Researcher: The target is a bacterial CopG family transcriptional regulator: MREPKVTVKIPRPLYRKIQQVVEDSGFNSPTDFIVYVLRDLMGEADEEKKPEFTQDELDDVKRKLKNLGYL

The starting nanobody is: QVQLVESGGGLVQAGDSLRLACAASGINSLVNAMGWFRQAPGKEREYIARIKLITGRTYYADSVKGRYTISRDNAKNTAYLQMNSLKPEDTANYYCAAAELLSGYTRVGDYDYWGQGTQVTVSS

Modeller: All structures and binding outcomes here are computed predictions, not measurements.

Researcher: Binder L101 touches target L41, while L102 lies against target Y36, V37, D40 and K62. Is L101->N + L102->I predicted to be the better binder?

Modeller: No, predicted far worse, with no reliable bound arrangement. A polar amide and a differently branched side chain may fit this largely hydrophobic patch poorly.

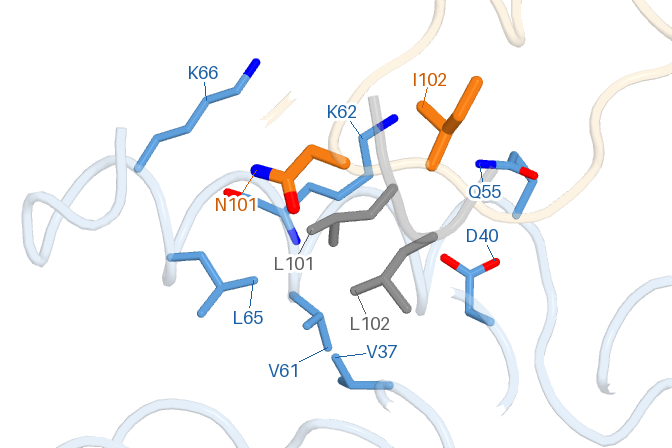
L101->N + L102->I overlaid on the earlier pose, with old side chains gray, new ones orange, and target residues including V37, D40 and K62 blue. In every panel, a dashed line is a polar contact in that particular model; the text follows the consensus of the predictions, so the two can differ.

Researcher: Binder S29 has no steady contact, G104 grazes target Q55, and Y105 hydrogen-bonds to target D40. Say we introduce S29->R + G104->A + Y105->D: gain, loss or no real change?

Modeller: A predicted loss, with uncertain placement. Aspartate at 105 may be repelled by target D40.

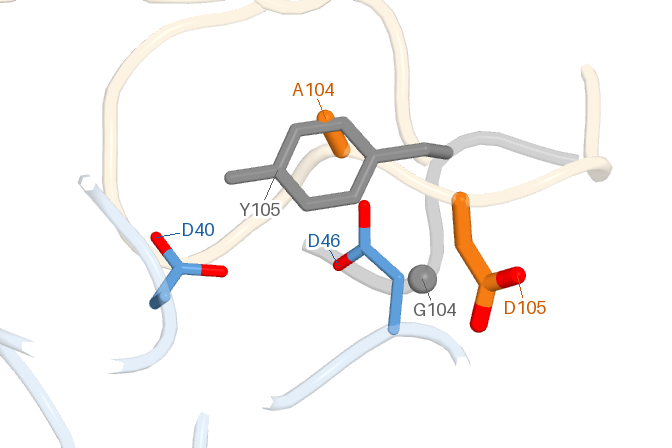
G104->A + Y105->D overlaid on the earlier pose, near target D40 and D46.

Researcher: Binder T55 and R57 hydrogen-bond to the target backbone at M42 and G43, respectively. Does T55->V + R57->N make the binder stickier?

Modeller: No, about equally sticky in the prediction. V55 still touches target M42, while N57 only skims the surface, suggesting those bonds are dispensable.

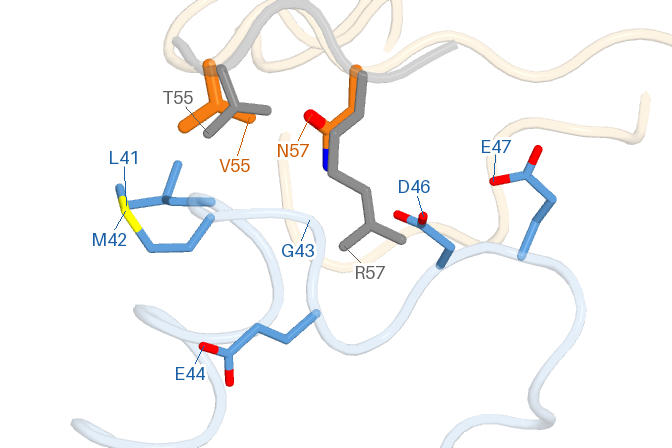
T55->V + R57->N near target M42, G43 and D46.

Researcher: Binder Y105 bonds to target D40; S29 and T106 lack steady partners. Would S29->I + Y105->R + T106->G leave binding unaffected?

Modeller: No, predicted binding drops, and no dependable pose emerges. Even a complementary charge may not substitute for tyrosine's ring and hydroxyl.

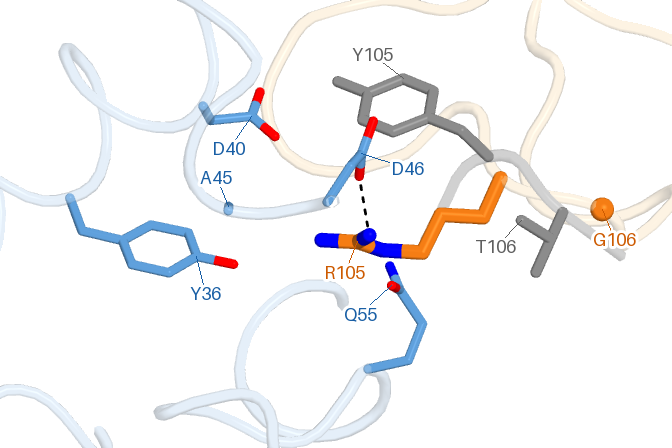
Y105->R + T106->G near target Y36, D40 and D46.

Researcher: Binder I54 touches target L41, and S103 hydrogen-bonds to target K62. Does I54->K + S103->T lose or gain affinity?

Modeller: Neither, as modelled. K54 still meets target L41, perhaps through its hydrocarbon stem, while T103 loses the bond. The starting design remains the incumbent.

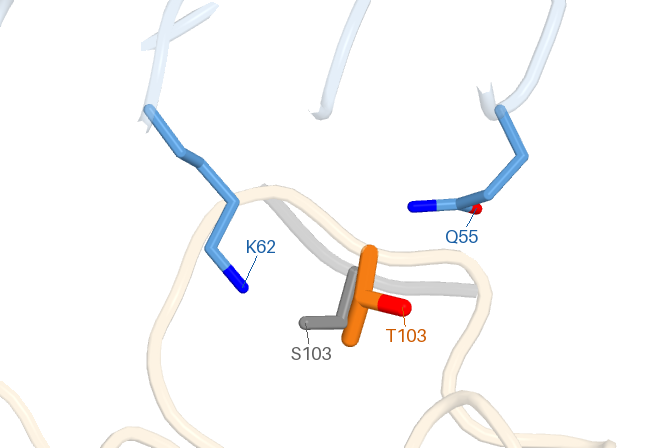
S103->T near target Q55 and K62.

Researcher: Binder R57 bonds to target G43, and G104 grazes target Q55. Is R57->V + G104->N predicted to bind better?

Modeller: Yes, predicted better, and it becomes the incumbent. V57 touches target E44. N104 meets target P51 and hydrogen-bonds to the F53 backbone and Q55, plausibly anchoring CDR3. Binder R50 and K52 also gain salt bridges to target E48 and D40, so either replacement could be responsible.

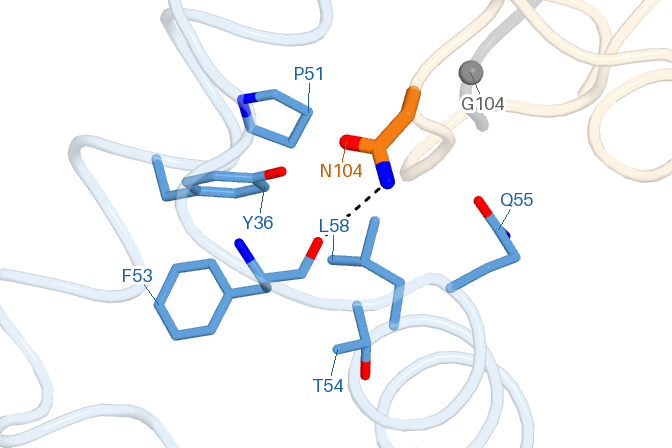
G104->N near target P51, F53 and Q55.

Researcher: Binder L101 rests on target L41 and L71, while S103 now only brushes the target. With L101->V + S103->Y, gain, loss or no real change?

Modeller: A predicted loss. Both bond to target K62, but V101 abandons the leucines, and binder K52 loses its salt bridge. Valine may be too short.

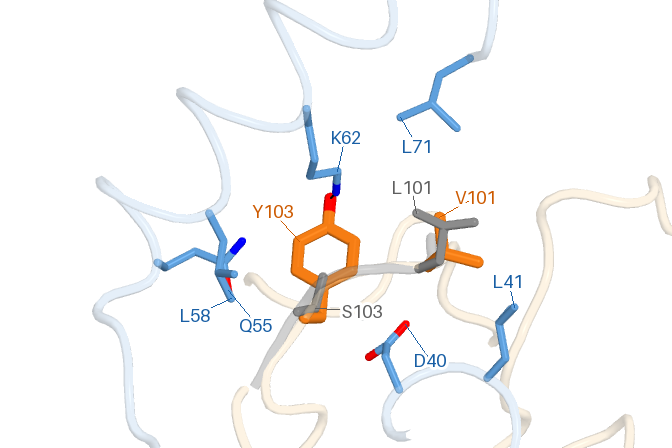
L101->V + S103->Y near target L41, K62 and L71.

Researcher: Binder S29 has no regular partner. Does S29->F make the binder stickier?

Modeller: No, predicted about equally sticky. The ring only grazes target Y70, probably burying little surface, and binder R50 loses its bridge to target E48.

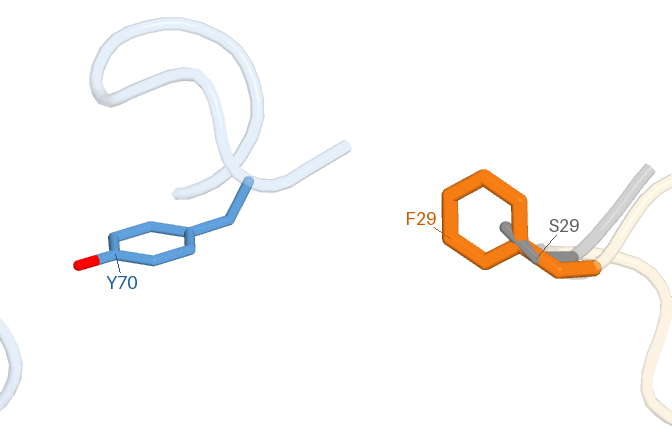
S29->F near target Y70.

Researcher: Binder R107 also lacks steady target contact. Is it true that R107->K leaves binding unaffected?

Modeller: No, predicted binding rises, and this mutant is carried forward. K107 has no steady partner either, so contacts don't explain it.

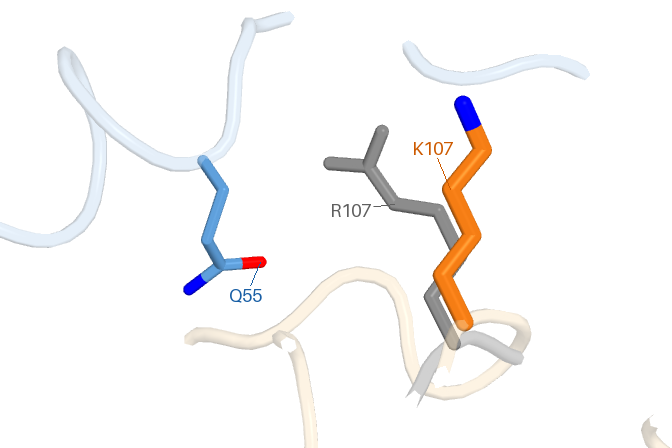
R107->K with target Q55.

Researcher: Binder V57 brushes target M42, E44 and A45. Does V57->K lose or gain affinity against the incumbent?

Modeller: It loses predicted affinity. Binder K57 and Y59 bond to target G43's backbone, while binder R50 and K52 lose their salt bridges. In this setting, lysine may shift CDR2 unfavorably.

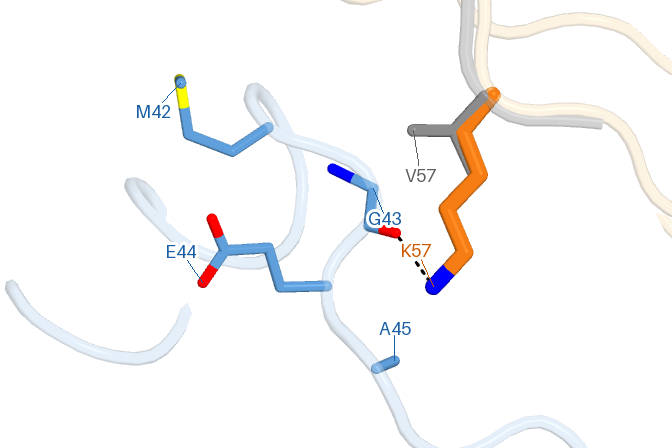
V57->K near target M42, G43, E44 and A45.

Researcher: Binder L30 touches target L71; Y59 bonds to target E44's backbone and touches E48. Is L30->H + Y59->F predicted to be better?

Modeller: No, predicted far worse. Losing the hydroxyl may matter in this background, but without a trustworthy pose the cause is unclear.

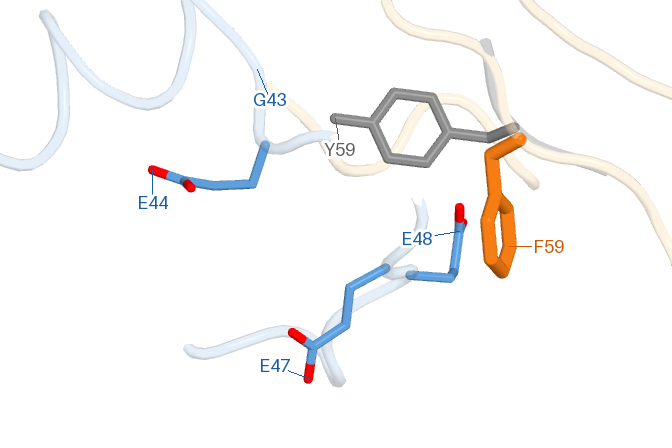
Y59->F overlaid on the earlier pose, near target E44 and E48.

Researcher: Binder V57 skims the target, Y59 bonds to target E44, and G109 has no steady contact. Say we make V57->K + Y59->F + G109->P: gain, loss or no change?

Modeller: A predicted gain, giving a new incumbent. K57 forms a salt bridge with target E47, F59 lies against target D46 and E47, and binder R50 switches to target D46. K57 and F59 each featured in a loss, so they may need each other or P109.

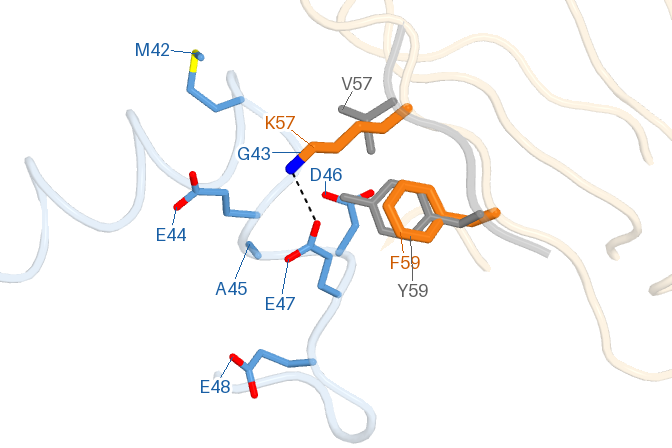
V57->K + Y59->F near target G43, D46 and E47.

Researcher: Binder N28 has no lasting contact, and L30 touches target L71. Does N28->P + L30->H make it stickier?

Modeller: Yes, predicted stickier, and both are kept. H30 still touches target L71, and P28 gains no partner. Contacts don't explain this, though proline might stiffen CDR1.

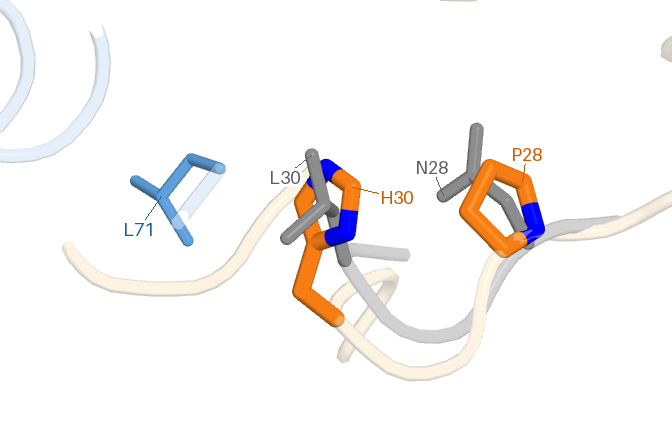
N28->P + L30->H with target L71.

Researcher: Binder E100 pairs with target K66, and N104 holds target P51, F53 and Q55. Would E100->L + N104->G leave binding unaffected?

Modeller: No, predicted binding drops sharply. L100 touches target K62 but cannot form a salt bridge, and G104 keeps only its backbone bond to target Q55. Either loss could matter.

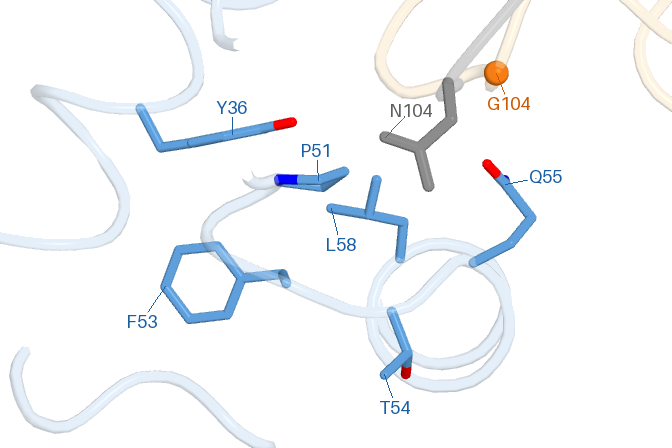
N104->G near target P51, F53 and Q55.

Researcher: Binder N32 and Y105 hydrogen-bond to target D40, and S103 to target K62. Does N32->S + S103->I + Y105->F lose or gain affinity?

Modeller: It loses heavily in predicted affinity, with no convincing pose. Shortening the asparagine and removing the hydroxyls probably dismantles this polar network.

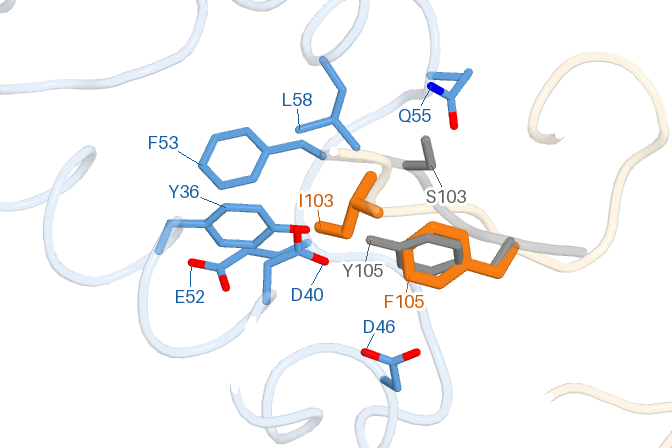
S103->I + Y105->F overlaid on the earlier pose, near target D40, D46 and Q55.

Researcher: Binder K57 pairs with target E47, and L101 touches target L41 and L71. Is K57->N + L101->W predicted to be better?

Modeller: No, predicted far worse. W101 additionally reaches target V37 and L65, and N57 bonds to target G43. However, salt bridges from binder R50, K52 and K57 are lost, which may outweigh the added packing.

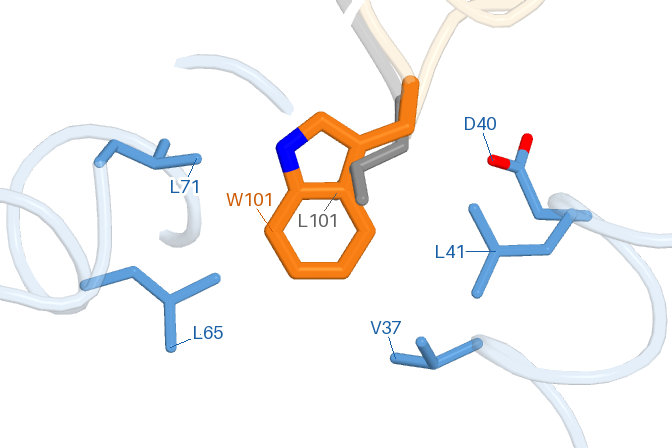
L101->W near target V37, L41, L65 and L71.

Researcher: Binder K57 bridges to target E47, and F59 rests on target D46 and E47. With K57->M + F59->Y, gain, loss or no real change?

Modeller: A large predicted loss. M57 touches target G43 but has no charge, and binder Y59, R50 and K52 lack packing against target D46. Although R50 gains a bridge to target E47, the acidic stretch seems less well held.

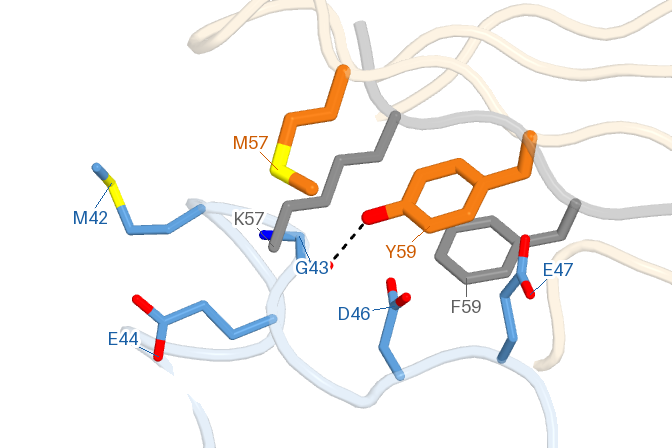
K57->M + F59->Y near target G43, D46 and E47.

Researcher: Binder K52 bridges target D40 and D46, and I54 touches target L41. Does K52->R + I54->T make it stickier?

Modeller: No, predicted far less sticky. R52 keeps the bridges but loses packing against target G43 and D46, while T54 bonds to target L41's backbone. Shape may matter alongside charge.

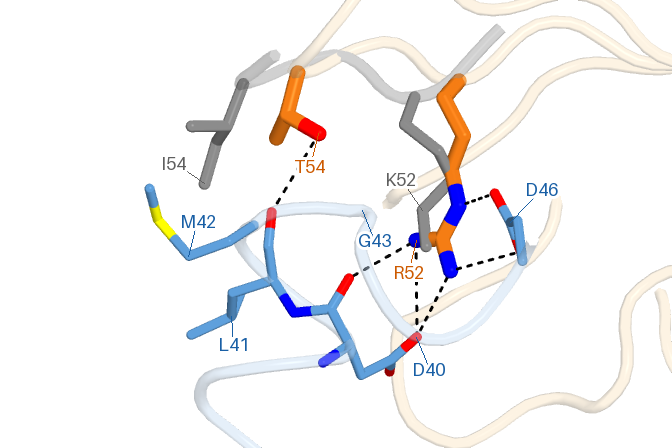
K52->R + I54->T near target D40, L41 and D46.

Researcher: Binder K57, E100 and Y105 engage target E47, K66 and D40, respectively. Would K57->R + E100->F + Y105->R leave binding unaffected?

Modeller: No, predicted binding falls steeply. R57 retains its salt bridge, but F100 merely leans on target K62 and K66, and R105 only grazes target P51. The latter replacements are the likelier causes.

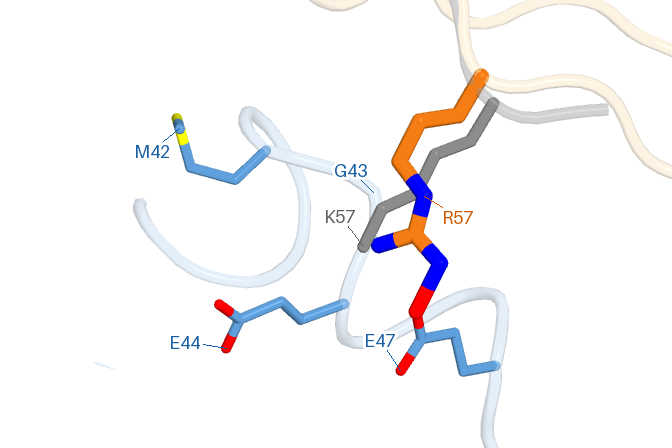
K57->R near target G43 and E47.

Researcher: Which design is best overall?

Modeller: The incumbent, carrying N28->P + L30->H + R57->K + Y59->F + G104->N + R107->K + G109->P, has a confidently modelled interface and is predicted to bind far better than the start: QVQLVESGGGLVQAGDSLRLACAASGIPSHVNAMGWFRQAPGKEREYIARIKLITGKTFYADSVKGRYTISRDNAKNTAYLQMNSLKPEDTANYYCAAAELLSNYTKVPDYDYWGQGTQVTVSS

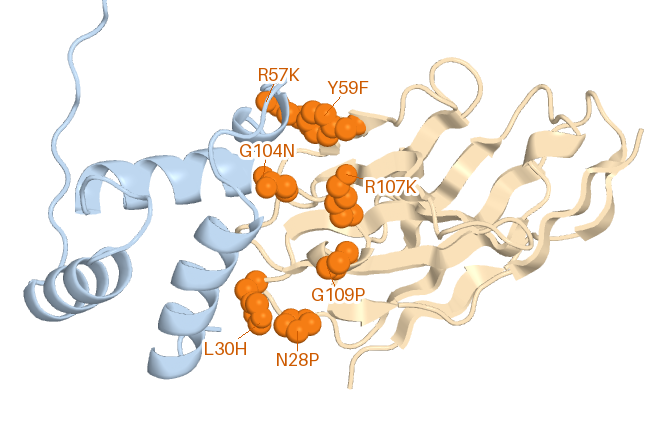
The final complex, with the target pale blue, the binder pale orange and changed side chains as orange spheres.

Researcher: What does this target want from a binder?

Modeller: The predictions favor leucines at binder 101 and 102 against target F33, Y36, V37, L41 and L71. Around them, they favor hydrogen bonds from binder N32 and Y105 to target D40, asparagine at 104 for target F53 and Q55, and glutamate at 100 opposite target K66. The target's acidic D40, D46 and E47 suit positive binder R50, K52 and K57, with aromatic F59 alongside. Lysine at 107 helps without steady contact.

They argue against replacing binder Y105, resizing L101, or removing the charge at 100 or, once it pairs with target E47, at 57. Most replacements come in groups, so these preferences are inferences, and context can reverse them.